Mutating a nanobody against an ABM domain protein

The target was an ABM domain-containing protein from an Acidobacteriota bacterium. The site lay along an exposed strand of its sheet, with helices nearby. All structures and binding effects described here were inferred by computation, and none was observed in an experiment.

Target sequence: MTAVIALVWMFDVRPDMTHDFERFYGADGDWTALSRRSRSFLGSSFLKDIASSSRYLLVEYWGEMVVYEKHVASFEKAIEALQRERDRFVLRMDAVGVFNALDTPDRKGPTWSRRGG

Starting nanobody sequence: EVQLVESGGGLVQPGGSLRLSCAASGVTSSNYAMGWFRQAPGKGREFVATHDVSNLLYRTNYADSVKGRFTISRDNAGNSVYLQMNSLRAEDTAVYYCLFNDGGFSYRDEDYDYWGQGTQVTVSS

Folding the sequences together gives this model.
């Protein structure tokens, strides 16, 4: 039985660096590009706090925790380099936790849709 | 309630080494950071290093001023963190405080609720 998991982080970001931070974790960002190297990466939700323009939540969806751990080990040097870049933007970063993604119609991640022609 | 006991401070010549230790008790969280801030005479508190404990990631963070010279580590039981300080300089003279934060690291001293009493490190000829 394979469970989908959600890995959740929270950030406080330097107010003058929110644009760079948003790019880094955004759809075209370097962190997201590395996660996509794994076929077990199922997507992400990147959320900005309505009440605080400098606070963010990142949710990444993965097939299994052991696959995520292997991905991190396989790309250790690349992840370290990305973490150094991210550290320039952040004031605080919390590991909120690892959660089972419960069975719902939209459990795989972001709710946006690509605009068509 | 988290309690922190640090040790290992002292007097050392420039270029020398010291190892600071901090033992934590009362930890109930599975995601947290422990680490070190320092305060030199006449200055504010300065972030030094943190070591995250998390089932998501295992990582360390360092202030630019200490990268390559200081190494933070923890024992396998997770009850203690250590700061190995090499190539010490006069500007490293400070009181070093062990600290603990639920969830993860912060570069801001006001985000940490649990602090040790401090241990003096003095680097002089």
């Amino acid at each position: 039985m394979t469970a989908v998991i959600a890995l959740v982080w929270m950030f406080d970001v330097r107010p003058d660096m929110t644009h760079d931070f948003e790019r880094f974790y955004g759809a075209d960002g370097d962190w997201t590009a590395l996660s996509r190297r794994s076929r077990s990466f199922l997507g992400s939700s990147f959320l900005k706090d309505i009440a605080s323009s400098s606070r963010y939540l990142l949710v990444e969806y993965w097939g299994e925790m052991v696959v995520y751990e292997k991905h991190v080990a396989s790309f250790e040097k690349a992840i370290e380099a990305l973490q150094r870049e991210r550290d320039r933007f952040v004031l605080r970063m919390d590991a909120v936790g690892v959660f089972n993604a419960l069975d719902t119609p939209d459990r795989k991640g972001p709710t946006w849709s690509r605009r068509g022609g | 309630e988290v309690q922190l006991v640090e040790s290992g401070g002292g007097l050392v010549q420039p270029g020398g080494s010291l190892r600071l230790s901090c033992a934590a008790s009362g930890v109930t969280s599975s995601n947290y950071a422990m680490g070190w801030f320092r305060q030199a005479p006449g200055k504010g508190r300065e972030f030094v290093a943190t070591h995250d404990v998390s089932n998501l990631l295992y990582r360390t963070n360092y202030a630019d001023s200490v990268k390559g010279r200081f190494t933070i580590s923890r024992d396998n039981a997770g009850n203690s963190v250590y700061l190995q300080m090499n190539s010490l300089r006069a500007e490293d003279t400070a009181v070093y405080y062990c600290l603990f934060n639920d969830g993860g690291f912060s570069y801001r001293d006001e985000d940490y609720d649990y602090w040790g009493q401090g241990t003096q490190v003095t680097v002089s000829s």

Residues are numbered sequentially along each chain, without an antibody numbering scheme. At the start, the binder's CDR3 ran beside the target strand, with Gly103, Phe105 and Tyr107 pairing backbone to backbone with target Ala95, Met93 and Leu91. Binder Arg108 and Asp111 formed salt bridges with target Asp12 and Arg92. In CDR2, Leu56 rested on a hydrophobic patch around target Leu7 and Trp9. Each variant was made from the best design so far, called the working design, and compared with it.

The first mutation was S106G in CDR3, where the serine had hydrogen-bonded to the backbone of target Leu91 and lain against Arg92. Against the starting design, predicted binding was stronger, and this became the working design. The glycine only grazed those residues, but CDR2 rearranged. Binder Ser54 gained a hydrogen bond to target Trp9, and Asn55 reached Leu7 and the Val8 backbone, while Leu56 left Leu7, Trp9 and Ala95. A more flexible CDR3 may have let the binder settle differently.

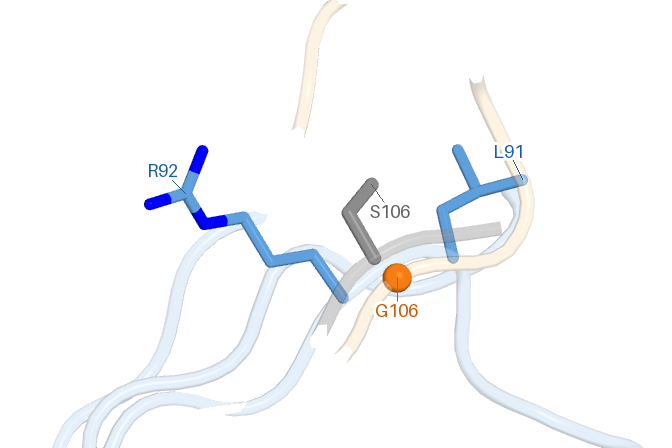
S106G beside target Leu91 and Arg92, with the old side chain in gray, the new one in orange and target residues in blue. In every panel, a dashed line is a polar contact in that particular model; the description keeps to bonds found in a majority of the models.

S54G removed the CDR2 side chain that hydrogen-bonded to target Trp9. The modelled interaction suffered badly, and the variant was dropped. Gly54 had no lasting contact, and neighboring Asn55 lost Leu7, Val8 and Trp9. Binder Lys67 also came near the like charge of target Arg84. A side chain at 54 probably helped hold the loop in place.

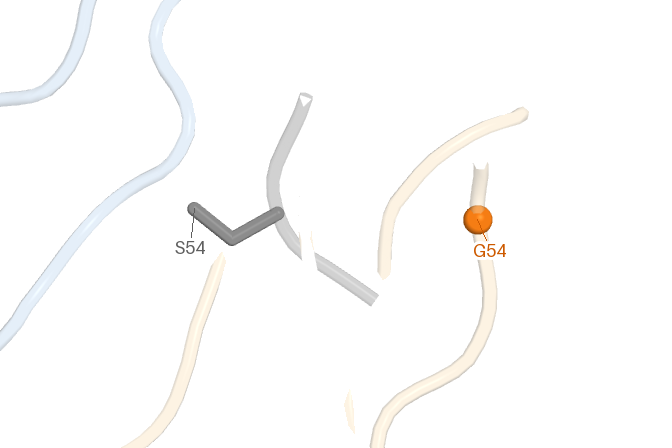
S54G, with the old binder laid onto the new pose and no target residue near enough to draw.

S54L replaced the same serine, the partner of target Trp9, with a larger, nonpolar residue. Given this mutation, the binder was predicted to bind better, and it was carried forward. Leu54 hydrogen-bonded to Trp9 through its backbone and packed against Met93 and Ala95, while binder Asp111 added a backbone hydrogen bond to target Arg92. Leucine seemed to fill a hydrophobic space that serine and glycine left open.

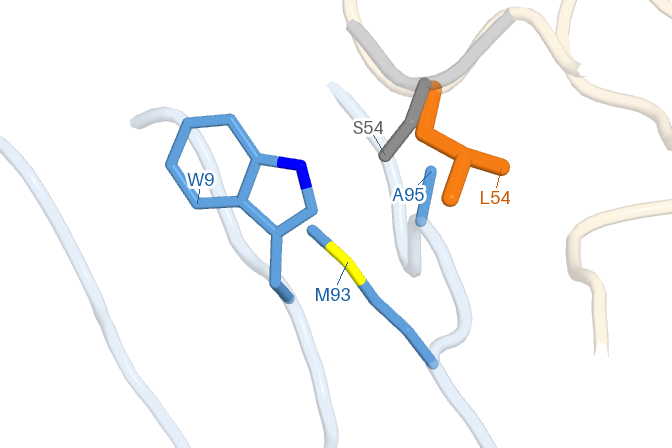
S54L with target Trp9, Met93 and Ala95.

F105Y added a hydroxyl to the CDR3 phenylalanine, which lay against target Met93 and paired with its backbone. The mutant was expected to bind far less avidly than the working design and was set aside. No reliable pose emerged. The ring may have occupied a snug space with no room for an extra polar group.

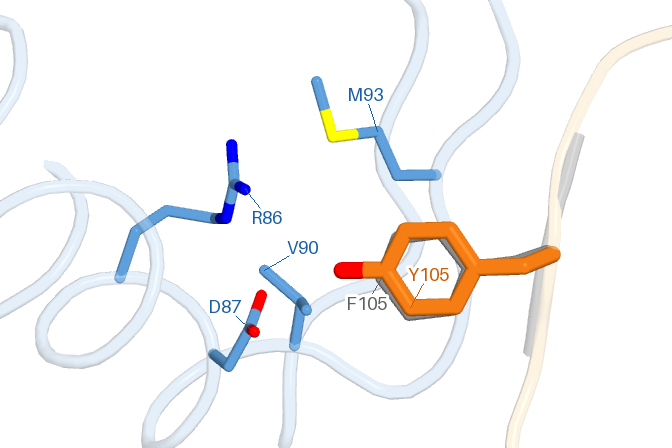
F105Y laid onto the earlier design's pose, with target Arg86, Asp87, Val90 and Met93.

F105I put a branched aliphatic side chain in place of that ring on target Met93. The change seemed to hurt predicted binding greatly, so Phe105 stayed. Isoleucine kept the backbone pairing but lost the packing, and binder Tyr107 lost its pairing with target Leu91. Taken with the tyrosine variant, this suggested a need for a flat, wholly nonpolar ring.

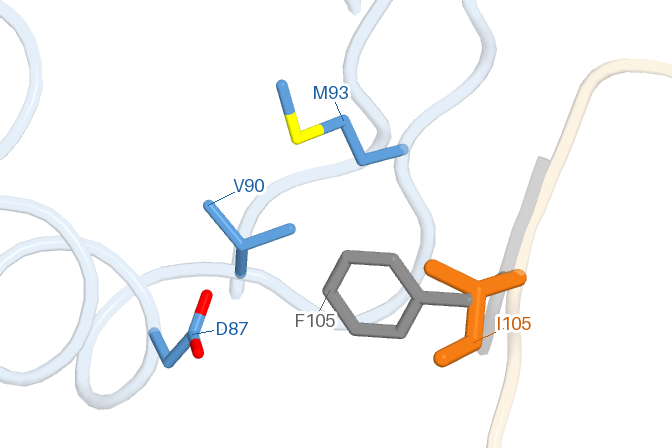
F105I with target Asp87, Val90 and Met93.

N55D changed a CDR2 asparagine that touched target Leu7, Trp9 and Val98, hydrogen-bonded to the Val8 backbone, and used its own backbone to bond to Tyr68. Relative to the working design, computed binding was much weaker, and the mutation was not kept. Aspartate retained only Leu7 and Tyr68, and binder Leu54 and Leu57 lost contacts with target Trp9. A carboxylate cannot donate a hydrogen bond as an amide can, and its charge was probably costly in this nonpolar setting.

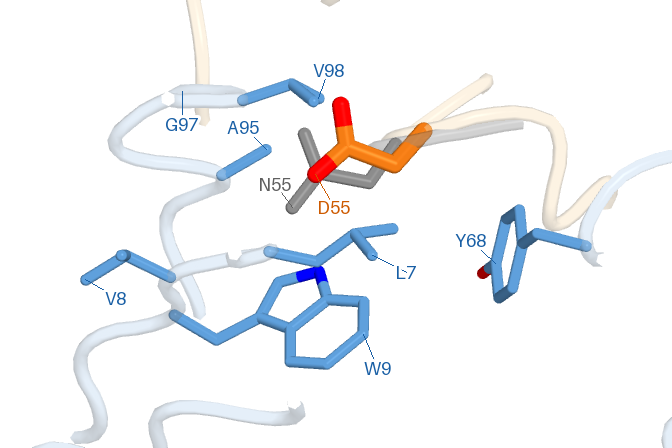
N55D with target Leu7, Val8, Trp9, Tyr68, Ala95, Gly97 and Val98.

N55V swapped the same amide, bonded to the target's Val8 backbone, for a small hydrophobic group. The predicted interaction suffered, though less than with aspartate, and Asn55 remained. Valine packed against Leu7, Trp9 and Tyr68 and kept the backbone bond to Tyr68, but it made no bond to Val8. Binder Arg59 also slipped off target Gln83. Nonpolar contact apparently did not repay the missing hydrogen bond.

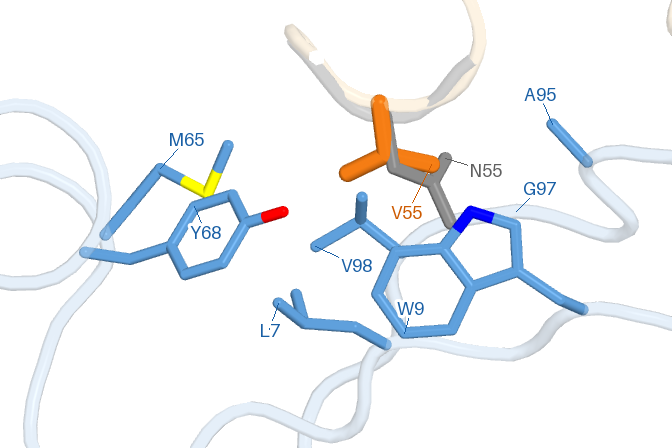
N55V with target Leu7, Trp9, Met65, Tyr68, Ala95, Gly97 and Val98.

G103D placed an acidic side chain on the CDR3 glycine that paired with the backbone of target Ala95. With it, the binder was predicted to bind far worse, and the variant was discarded. The pose changed, leaving Asp103 without that pairing and close to the like charge of target Asp87. The original arrangement may have depended on glycine's small size or backbone freedom.

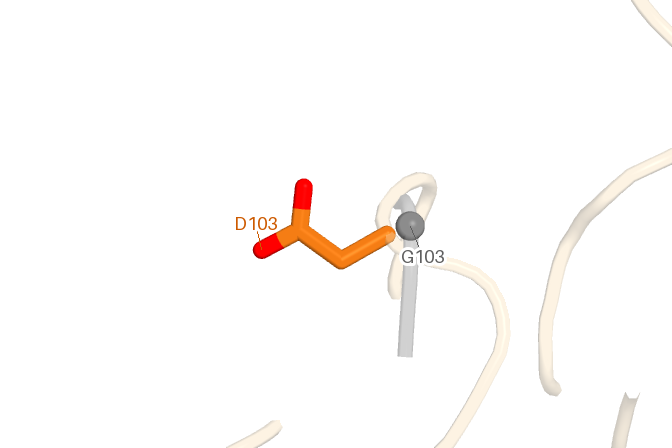
G103D, with the old binder laid onto the new pose and no target residue within drawing range.

N55F brought an aromatic ring to the asparagine's place among target Leu7, Val8 and Trp9. The mutant was computed to bind much less avidly than the working design and went no further. Phenylalanine spread over Leu7, Val8, Trp9, Ala95, Gly97 and Val98, but the hydrogen bond to Val8 was gone. Binder Leu54 lost its bond to target Trp9, and Leu56 came off Met65 and Tyr68. The ring seemed to win its contacts by displacing its neighbors.

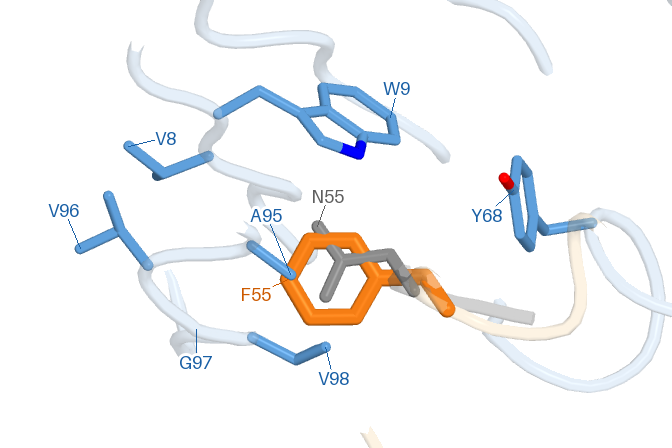
N55F with target Val8, Trp9, Tyr68, Ala95, Val96, Gly97 and Val98.

Y107H altered the CDR3 tyrosine that packed against target Leu91 and paired with its backbone. In the prediction, the change seemed to hurt severely, and Tyr107 was retained. The variant could not be placed on the target with confidence. The smaller, more polar histidine may have covered Leu91 too poorly to secure this end of the paired strand.

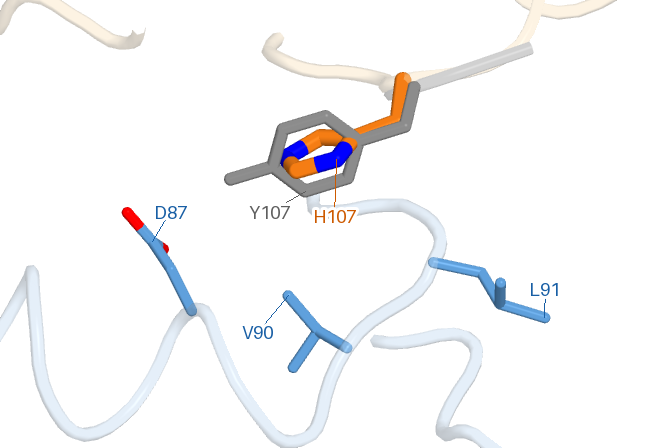
Y107H laid onto the earlier design's pose, with target Asp87, Val90 and Leu91.

D111Y replaced the CDR3 aspartate that held target Arg92 through a salt bridge, packing and a backbone hydrogen bond. Predicted binding was far weaker than for the working design, which stood unchanged. Tyrosine lay against Leu91 and Arg92 but made neither polar interaction. Charge pairing apparently mattered more here than added surface.

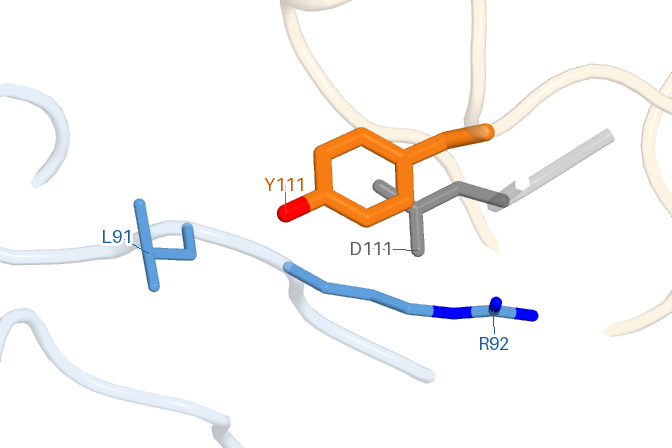
D111Y with target Leu91 and Arg92.

N55R introduced a long, positive side chain where asparagine sat against target Leu7 and Trp9 and bonded to Val8. The modelled interaction suffered heavily, and the mutation was rejected. No dependable pose was found. Arginine can donate hydrogen bonds, but it was probably too long and too charged for a site that favored a compact, neutral amide over every substitute tried.

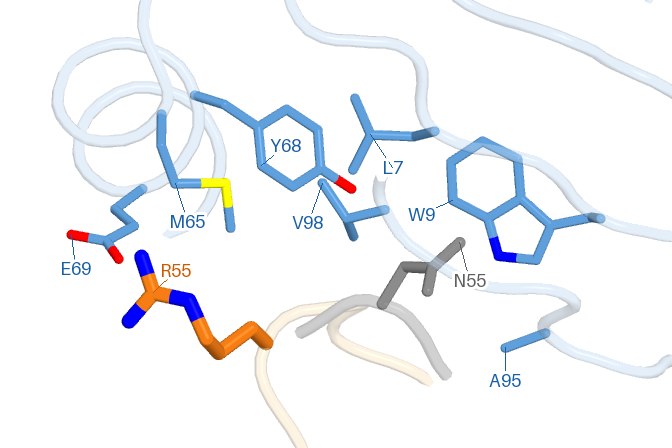
N55R laid onto the earlier design's pose, with target Leu7, Trp9, Met65, Tyr68, Glu69, Ala95 and Val98.

G104E changed a CDR3 glycine that only brushed target Met93 and Asp94. Given glutamate, the binder was expected to bind far worse, so the glycine stayed. The prediction yielded no trustworthy pose. A side chain here may have crowded the paired strands, and repulsion from Asp94 could have added to the cost.

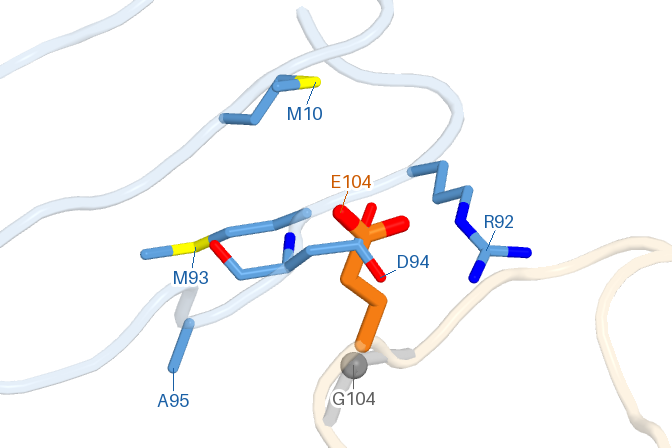
G104E laid onto the earlier design's pose, with target Met10, Arg92, Met93, Asp94 and Ala95.

G103Y put a large, uncharged ring on the glycine paired with target Ala95. The mutant was predicted to bind much less avidly than the working design and was not adopted. Tyr103 made no stable contact, and CDR2 loosened too: binder Leu54, Asn55 and Tyr58 lost contacts with target Trp9, Leu7 and Gln83, respectively. Since aspartate had also disrupted the pairing, the likely problem was giving up glycine, whatever the charge.

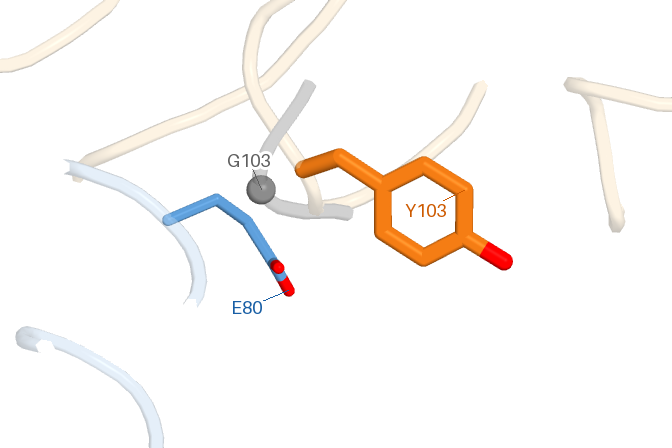
G103Y, with the old binder laid onto the new pose and target Glu80 drawn.

G104L offered a nonpolar side chain at the glycine that skimmed target Met93 and Asp94. The change seemed to do great harm to computed binding, and it was dropped. As with glutamate, no convincing pose appeared, so charge alone could not explain both results. Lack of room, or a backbone shape that favors glycine, fitted both.

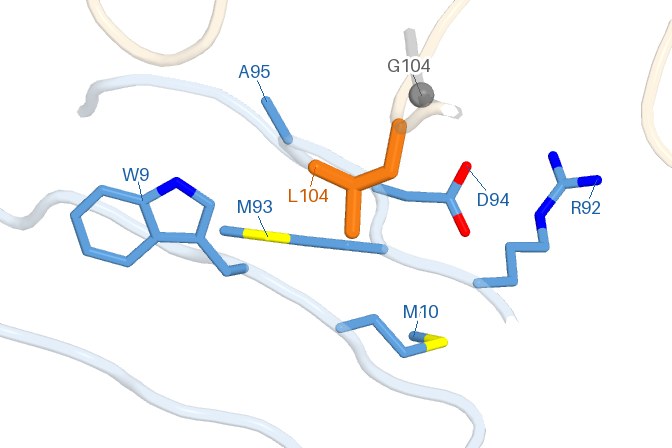
G104L laid onto the earlier design's pose, with target Trp9, Met10, Arg92, Met93, Asp94 and Ala95.

D52S removed a negative charge from a CDR2 position with no steady hold on the target. Against the working design, predicted binding was stronger, and the mutation joined S106G and S54L. Ser52 made no steady contact either. Framework Asn61 gained a hydrogen bond to target Asp87, while binder Asn55 lost its contact with Val98. The effect appeared indirect, perhaps through loop shape or reduced negative charge, and the contacts did not settle the cause.

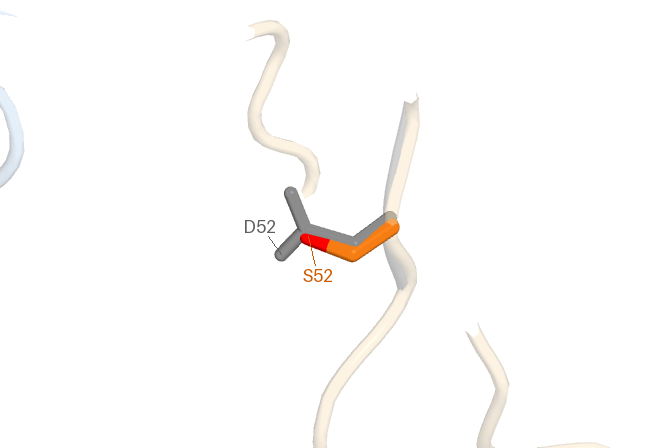
D52S, with no target residue close enough to be drawn.

N101Y enlarged a CDR3 asparagine that had only glancing contact with target Arg92 and Asp94. The predicted interaction suffered greatly, and Asn101 was kept. The variant had no well-defined pose. The asparagine's faint contacts did not explain so large a loss, though the ring may have disturbed the shape of CDR3.

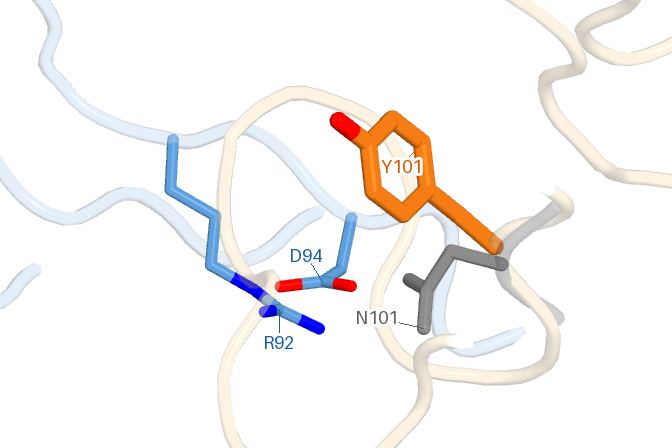
N101Y laid onto the earlier design's pose, with target Arg92 and Asp94.

R59P replaced a CDR2 arginine that by then lay along target Gln83 and Arg84 and formed a salt bridge with Asp87. With proline, the binder was predicted to bind far worse, and the working design was left as it was. No credible pose was obtained. Proline removed the charge and long side chain while also constraining the backbone, and any of these could have contributed.

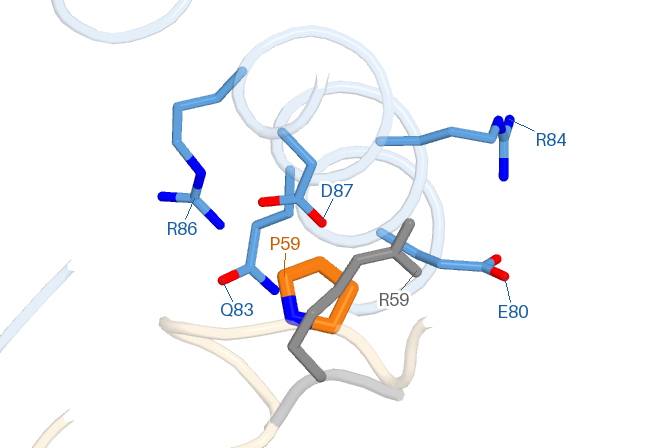
R59P laid onto the earlier design's pose, with target Glu80, Gln83, Arg84, Arg86 and Asp87.

The best design overall carried D52S/S54L/S106G. It was predicted to bind far better than the starting nanobody, with a confidently modelled interface.

Final nanobody sequence: EVQLVESGGGLVQPGGSLRLSCAASGVTSSNYAMGWFRQAPGKGREFVATHSVLNLLYRTNYADSVKGRFTISRDNAGNSVYLQMNSLRAEDTAVYYCLFNDGGFGYRDEDYDYWGQGTQVTVSS

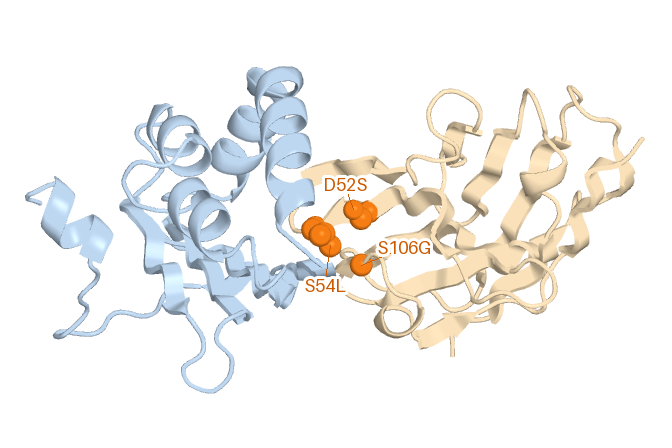
The whole final complex, with the target in pale blue, the binder in pale orange and the side chains that differ from the start as orange spheres.

On this target, the predictions favored a CDR3 that paired with the strand from Leu91 to Ala95. That meant glycine at binder positions 103, 104 and 106, phenylalanine at 105 against target Met93, and tyrosine at 107 against Leu91. Complementary charges flanked the pairing, with binder Asp111 on target Arg92, Arg59 on Asp87 and the untested Arg108 on Asp12.

In CDR2, they favored leucine at 54 against target Met93 and Ala95, and asparagine at 55, which lay on Leu7 and Trp9 and hydrogen-bonded to the backbones of Val8 and Gly97. Serine was preferred to aspartate at 52. Binder Leu56 and Leu57, never varied, covered the target's helices around Tyr68 and Val72.

The predictions argued against adding side chains at 103 or 104, bulk at 101, charge or a large ring at 55, and proline at 59. They also disfavored even similar-looking replacements at 105 and 107, and trading the polar bonds at 55 or 111 for more packing.